User: What chemical problem does this site on an Actinomycetota thioester reductase (TE) domain-containing protein pose for a nanobody?

Target: MIAEALAGKRVAVTGATGFLGTALVERLLRSVPDCELVLLVRPGRRASAADRARREIFRNDCFDRLRSEVGDRFDAEVERRVRVVAGDVAVDGLGLGDEDRPLFASADVVVHSGGRELRLARRHRSRGQSPRSGAGGRPAS

Starting nanobody: QVQLQESGGGLVQPGGSLRLSCAASGSISSFLAIGWYRQPPGKQREWVATIISNGYTNYADSVKGRFAISRDNAKNTVYLQMNDLKPEDTAVYYCNAQRAFGASWGQGTQVTVSS

Folding the sequences together gives this model.
């Protein structure tokens, strides 16, 4: 199932502040062992991407179940598995700053949760970054 | 909770080299991204380089080809090798470990490039 395919993977999610995206983030954290999430969040006028993620994703009521299951470890679990990067799907290169591009590019899977749909794209390793030997680089976007 | 300490700064002539170190109190293998930033005198802090957990790197255009970021997980240390230093590289250099909702920052180390 999708949970088995994503176990231990790094998953980039766009549209994470949307209805489906927020639910997906909660479900991945609750149901997919050790997956790591890179969340692309558009900054607001007065709020960083990180501030928006904290307020609009991780304070959403859909997280009540995960909070009850992990108790006071919730913040530690999020700290272990989640990274928020600033960007915008409407901008070339997703609006990623060069400081964040390596992390986003390292994702094994990208889930696009823009609008009313989810799209899944597997990352292909870039030339010269093949994992053949277990050394070398990771896939580029 | 994680503490970062930079070292290796100093005074160097143009064209010279320095190697900065960023020692972490916790395991750096648990951080997805670690980077270097710098703050030149009277200017805002600017990004220099990033290394992620799988070794992939990226650099600001102003330092490409002159600076190299690396890490040693066994020593819990990230390095910035700075070659062909120029006066405009004069700054306080900070290392930074990305967190879920922000970053942990070190205290900084001064690099001064002056003839």
């Amino acid at each position: 199932m999708i949970a088995e395919a994503l176990a231990g993977k790094r998953v980039a999610v766009t549209g994470a502040t949307g209805f489906l995206g927020t639910a997906l983030v909660e479900r991945l954290l609750r149901s997919v062992p050790d997956c790591e999430l890179v969340l692309l969040v558009r900054p607001g006028r007065r709020a960083s991407a990180a501030d928006r993620a904290r307020r609009e994703i991780f304070r959403n009521d859909c997280f009540d179940r995960l909070r009850s299951e992990v108790g006071d470890r919730f913040d530690a679990e999020v700290e272990r598995r989640v990274r928020v990067v600033a960007g915008d799907v409407a901008v070339d290169g997703l609006g990623l700053g060069d400081e964040d591009r390596p992390l986003f590019a390292s994702a094994d899977v990208v889930v696009h949760s823009g609008g009313r749909e989810l799209r899944l794209a597997r990352r292909h390793r870039s030339r010269g970054q093949s994992p053949r030997s277990g050394a070398g680089g990771r896939p580029a976007s | 909770q994680v503490q970062l300490q930079e070292s290796g700064g100093g005074l160097v002539q143009p064209g010279g080299s320095l190697r900065l170190s960023c020692a972490a109190s916790g395991s750096i293998s648990s951080f997805l991204a670690i980077g270097w930033y710098r703050q030149p005198p009277g200017k805002q802090r600017e990004w220099v380089a990033t290394i992620i957990s799988n070794g992939y790197t990226n650099y600001a255009d102003s330092v490409k080809g002159r600076f190299a970021i690396s890490r040693d997980n066994a020593k819990n240390t990230v390095y910035l090798q700075m070659n062909d230093l120029k006066p405009e590289d004069t700054a306080v250099y900070y290392c930074n470990a990305q967190r879920a909702f922000g970053a942990s920052w070190g205290q900084g180390t001064q690099v001064t490039v002056s003839s």

Reply: The site mixes acidic and basic side chains with hydrophobic ones, so a binder must cover greasy surface without stranding charges. All structures and outcomes here are computed, not measured. Numbering is sequential along each chain, not an antibody scheme.

User: The first candidate changes N to L at position 54 in CDR2 and F to V at 101 in CDR3. N54 grazes target S106, while F101 nestles among target A53, R54, F58, V78 and V84. What is the expected outcome?

Reply: Probably greatly diminished binding, with no reliable pose. Valine may be too small for that largely hydrophobic pocket, though neither substitution is tested alone.

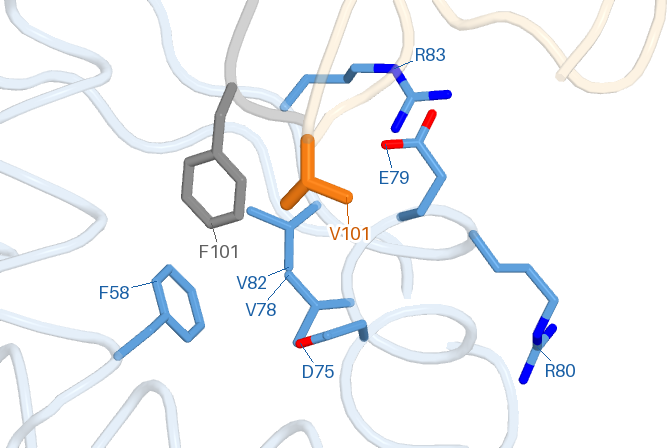
F101V laid onto the earlier pose, near target F58 and V78, with the old side chain gray, the new orange and target residues blue. These views use one predicted model apiece and draw its polar contacts as dashes; the text follows the consensus of the predictions, so the two can differ.

User: CDR3's R99 forms a salt bridge with target E79. With R to G at position 99, should we expect improvement?

Reply: No, expect a decline, and an uncertain pose. The starting design may depend on that charge pair.

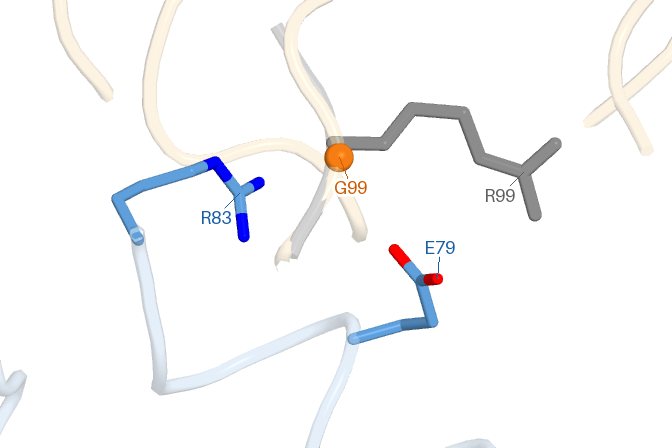
R99G, with target E79 and R83.

User: Neighbouring Q98 rests against target R83 and hydrogen-bonds to it through its backbone. Is Q to H at position 98 expected to increase affinity?

Reply: Yes, an increase is expected, making this the incumbent, the design to beat. Histidine keeps both interactions, while binder T50 gains target P102 and binder Y56 moves from P102 to A105. The contacts don't clearly explain the gain.

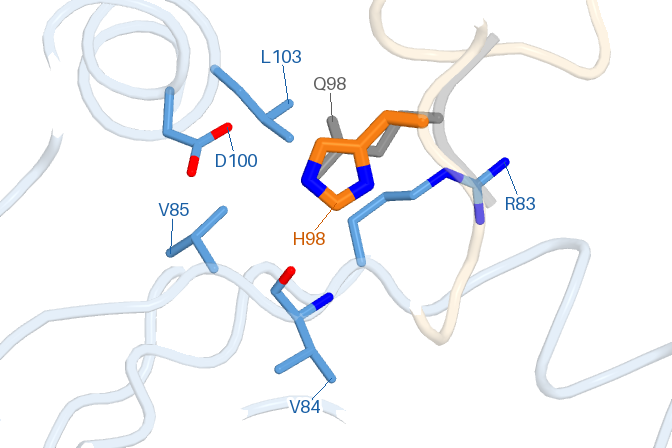
Q98H, with target R83, D100 and L103.

User: Next come Y to D at position 56 and F to M at 101. In CDR2, Y56 touches target A105 and S106; F101 fills its pocket. Would this candidate bind less well than the incumbent?

Reply: Yes, less well, by prediction. The pose shifts and D56 finds no steady partner. M101 keeps target F58 and V78 but loses the rest of the pocket. Either lost ring could be responsible.

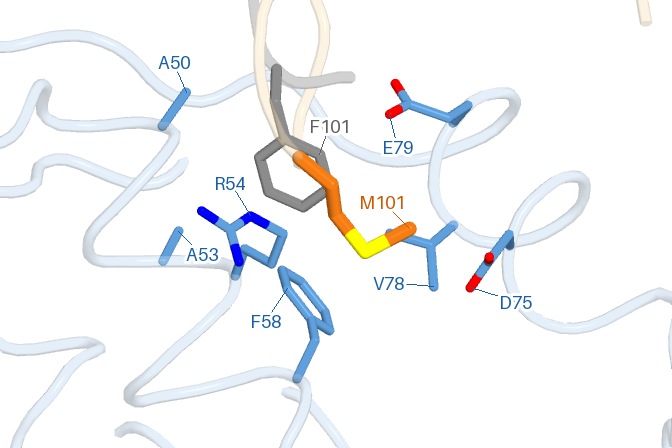
F101M, with target A53, R54, F58 and V78.

User: What should we expect from S to G at position 30 in CDR1, with I to F at 52? The backbone of S30 hydrogen-bonds to target R83, and I52 contacts target P102 and L103.

Reply: Probably improved binding, and both carry forward. In a shifted pose, G30 only skims the target, while F52 spans target R10, E36, L103 and S106. A broad ring plausibly suits those long side chains, but the credit cannot be divided.

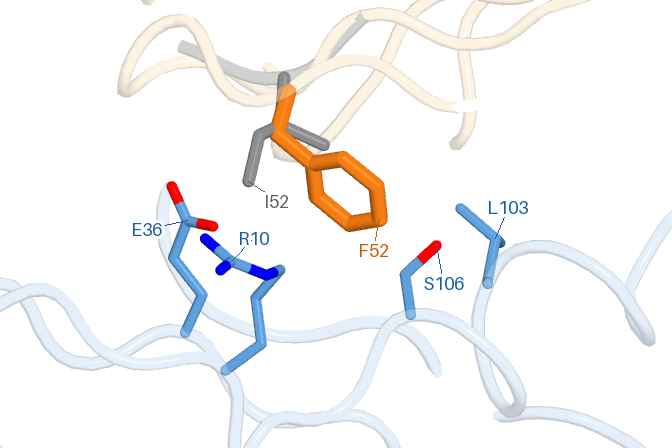
I52F, with the old binder laid onto the new pose, beside target R10, E36, L103 and S106.

User: Binder S53 hydrogen-bonds to target E36, and CDR3's A103 has no stable contact. Should S to H at position 53 with A to S at 103 improve the binder?

Reply: Yes, improvement is expected, so both stay. H53 leans on target R80, S103 hydrogen-bonds to target E99, and binder N54 now bonds to E36. Any of these could contribute.

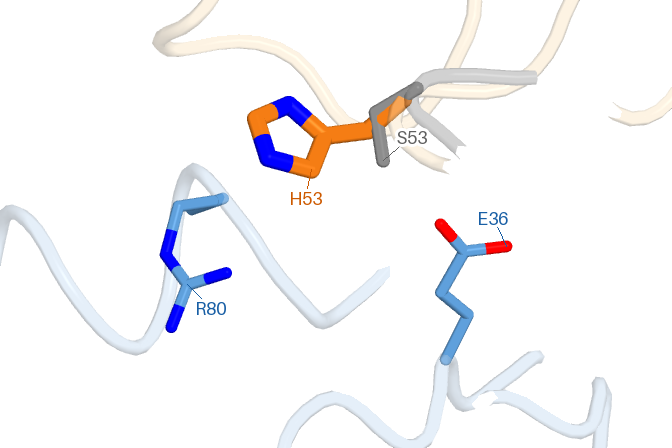
S53H, with target E36 and R80.

User: Is S to R at position 103, replacing that hydrogen-bond partner of target E99, expected to increase affinity?

Reply: No, a large decrease is expected. Arginine forms a salt bridge with target D100, but the pose shifts and binder L32 loses target E36, R81 and V82. Accommodating the long side chain seems to cost more than the charge pair earns.

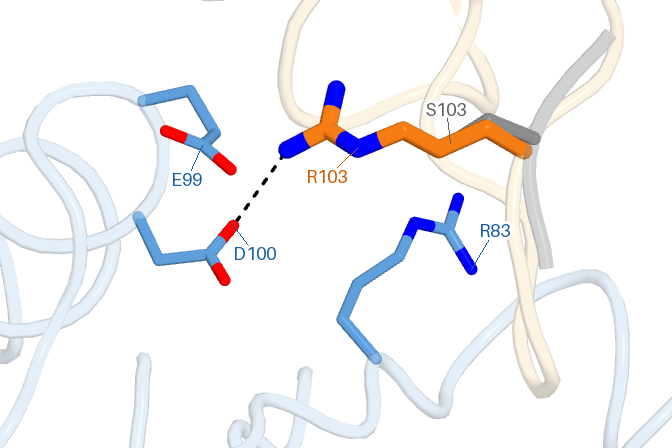
S103R, with target R83, E99 and D100.

User: Consider F to L at position 52 and Y to L at 56. Both rings touch target R10 and S106, and F52 also reaches E36 and L103. Would this bind less well?

Reply: Yes, far less well in the prediction, with no dependable pose. Leucine may lack the flat face that suits an arginine neighbour, though either substitution could dominate.

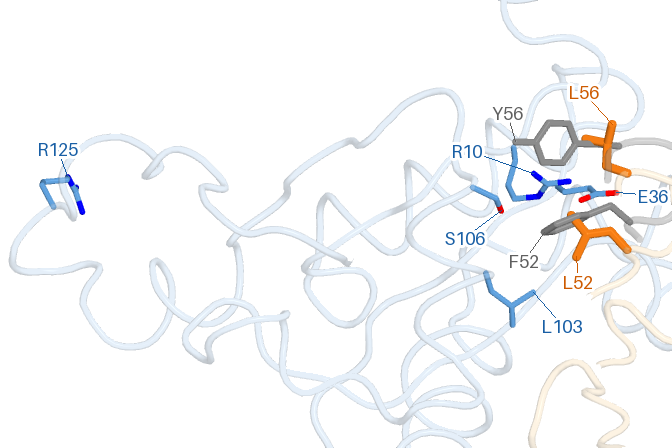
F52L and Y56L, with target R10, E36, L103 and S106.

User: CDR1's L32 lies against target E36, R81, V82 and R83. What is the expected outcome of L to F at position 32?

Reply: Probably improved binding, giving a new incumbent. F32 keeps those contacts, adds target L37, V38 and R80, and forms a backbone hydrogen bond with E79. The larger ring apparently fills this space better. Binder R45 gains a salt bridge with target D98, while binder R99 loses its bridge with E79.

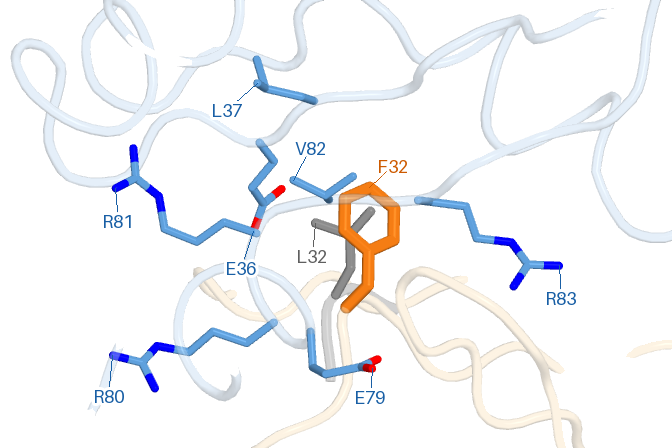
L32F, with target E36, L37, R80, R81, V82 and R83.

User: Binder G30 brushes target E79 and R80, and CDR3's N96 brushes target E99. Should G to D at position 30 with N to P at 96 help?

Reply: No, expect no meaningful change, so the incumbent stands. D30 remains marginal and P96 makes no lasting contact, suggesting that both positions are peripheral.

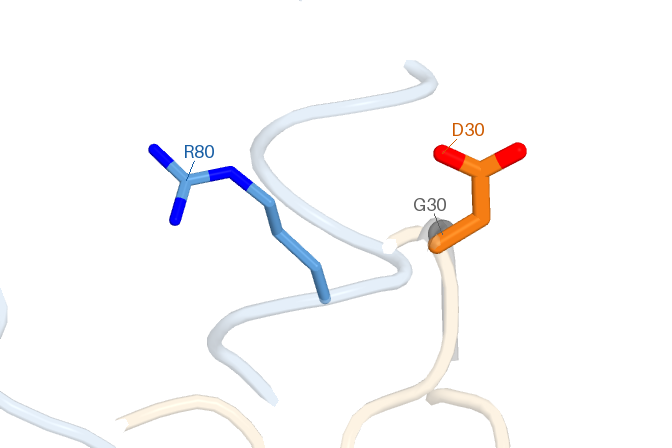
G30D, with target R80.

User: Is F to D at position 32, replacing the ring between target E36 and R83, expected to increase affinity?

Reply: No, a decrease is expected. D32 forms salt bridges with target R10 and R83 but sits near the like charge of E36. The pose shifts and binder F52 loses most of its contacts. Charge pairing seems a poor replacement for nonpolar bulk here.

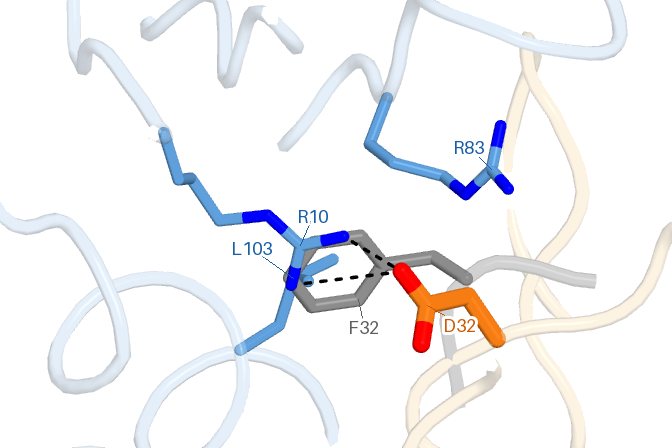
F32D, with the old binder laid onto the new pose, beside target R10, R83 and L103.

User: Now take G to P at position 30 and R to G at 99. G30 is marginal; R99 touches target E79 and bonds to R83 through its backbone. Would this bind less well?

Reply: No, it is predicted to bind about as well, and is not kept. P30 makes a backbone hydrogen bond with target R80, and G99 retains the bond to R83. Unlike in the starting design, the arginine has no salt bridge to lose, which may explain the tolerance, although proline could be compensating.

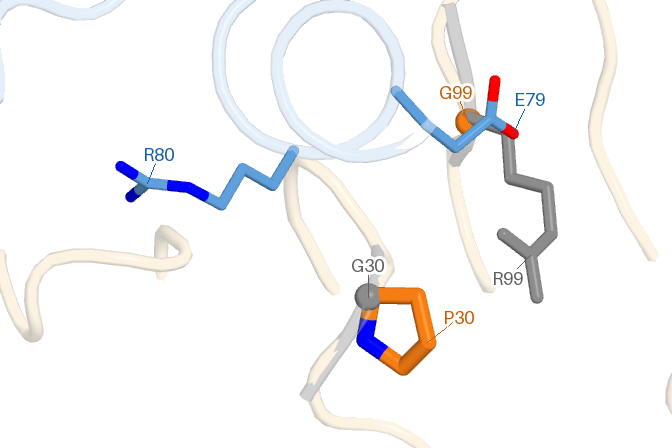
R99G and G30P, with target E79 and R80.

User: CDR1's S29 only grazes target R80. What should S to V at position 29 do?

Reply: Binding is probably unchanged, and serine stays. Valine is equally remote, so it likely buries little.

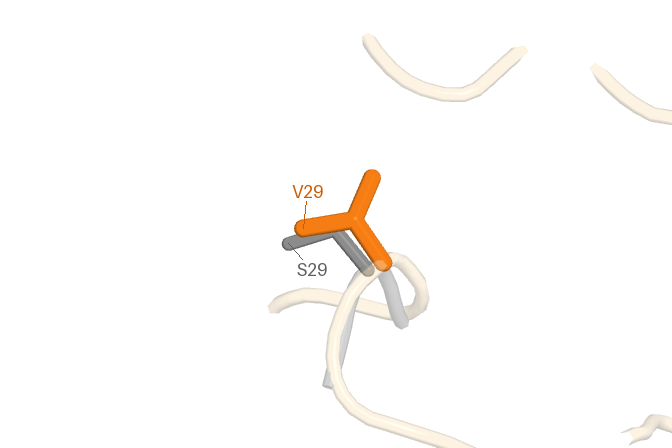
S29V, with no target residue close enough to be drawn.

User: Should G to S at position 30 with H to S at 53 improve things? G30 skims target E79 and R80; H53 touches R80 and bonds to E36 through its backbone.

Reply: No, expect no real change, so the incumbent remains. S30 stays peripheral, while S53 hydrogen-bonds to target E36 and the backbone of R80, perhaps making up for the lost ring.

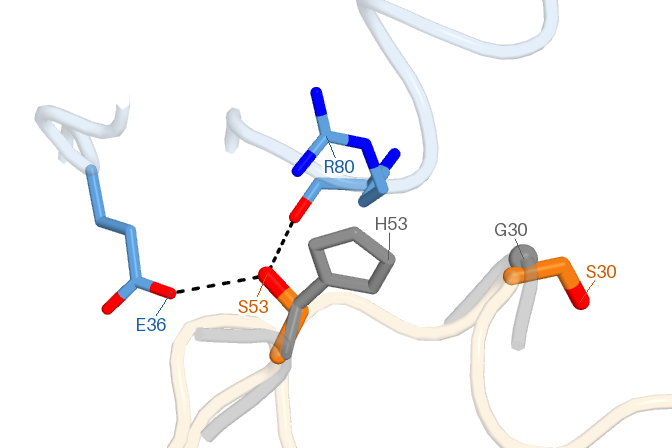
H53S and G30S, with target E36 and R80.

User: Is N to S at position 96, in only faint contact with target E99, expected to increase affinity?

Reply: No change is expected, and it is not adopted. Serine's contact is just as faint, consistent with a minor role.

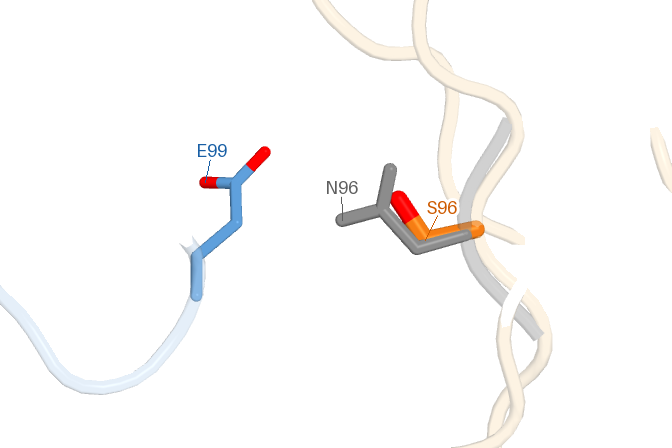
N96S, with target E99.

User: Which design is best overall?

Reply: The one carrying S30G, L32F, I52F, S53H, Q98H and A103S. It has a confidently modelled interface and is predicted to bind far better than the start.

Final nanobody: QVQLQESGGGLVQPGGSLRLSCAASGSISGFFAIGWYRQPPGKQREWVATIFHNGYTNYADSVKGRFAISRDNAKNTVYLQMNDLKPEDTAVYYCNAHRAFGSSWGQGTQVTVSS

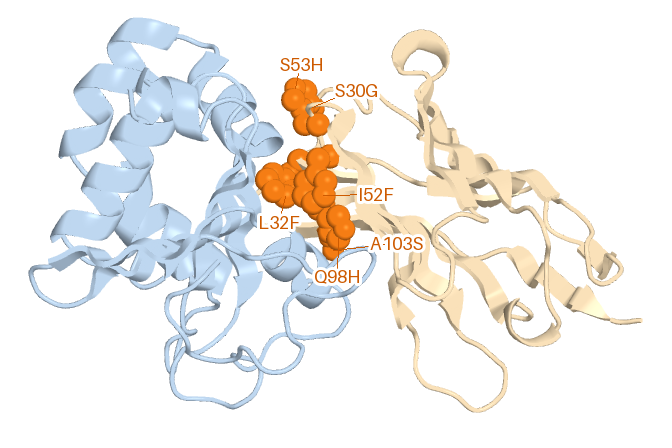
The whole final complex, target pale blue and binder pale orange, with side chains that differ from the start as orange spheres.

User: What does this target want from a binder?

Reply: The predictions favor aromatic rings, even among charged neighbours: binder F32 between target E36 and R83, F52 across target R10 and L103, and F101 in the pocket by target F58 and V78. Only position 32 is tested by single substitutions, so the case for the others, and for Y56, is less direct.

They also favor histidine at binder position 98, against target R83 and E99, and a small side chain such as serine at 103. The backbone of binder positions 99, 100 and 102 adds hydrogen bonds to the target's V82 to V84 strand. Position 53 accepts histidine or serine, and 29, 30 and 96 appear tolerant.

The predictions argue against shrinking the rings, or chasing salt bridges with aspartate at 32 or arginine at 103, both of which disturb the surrounding packing.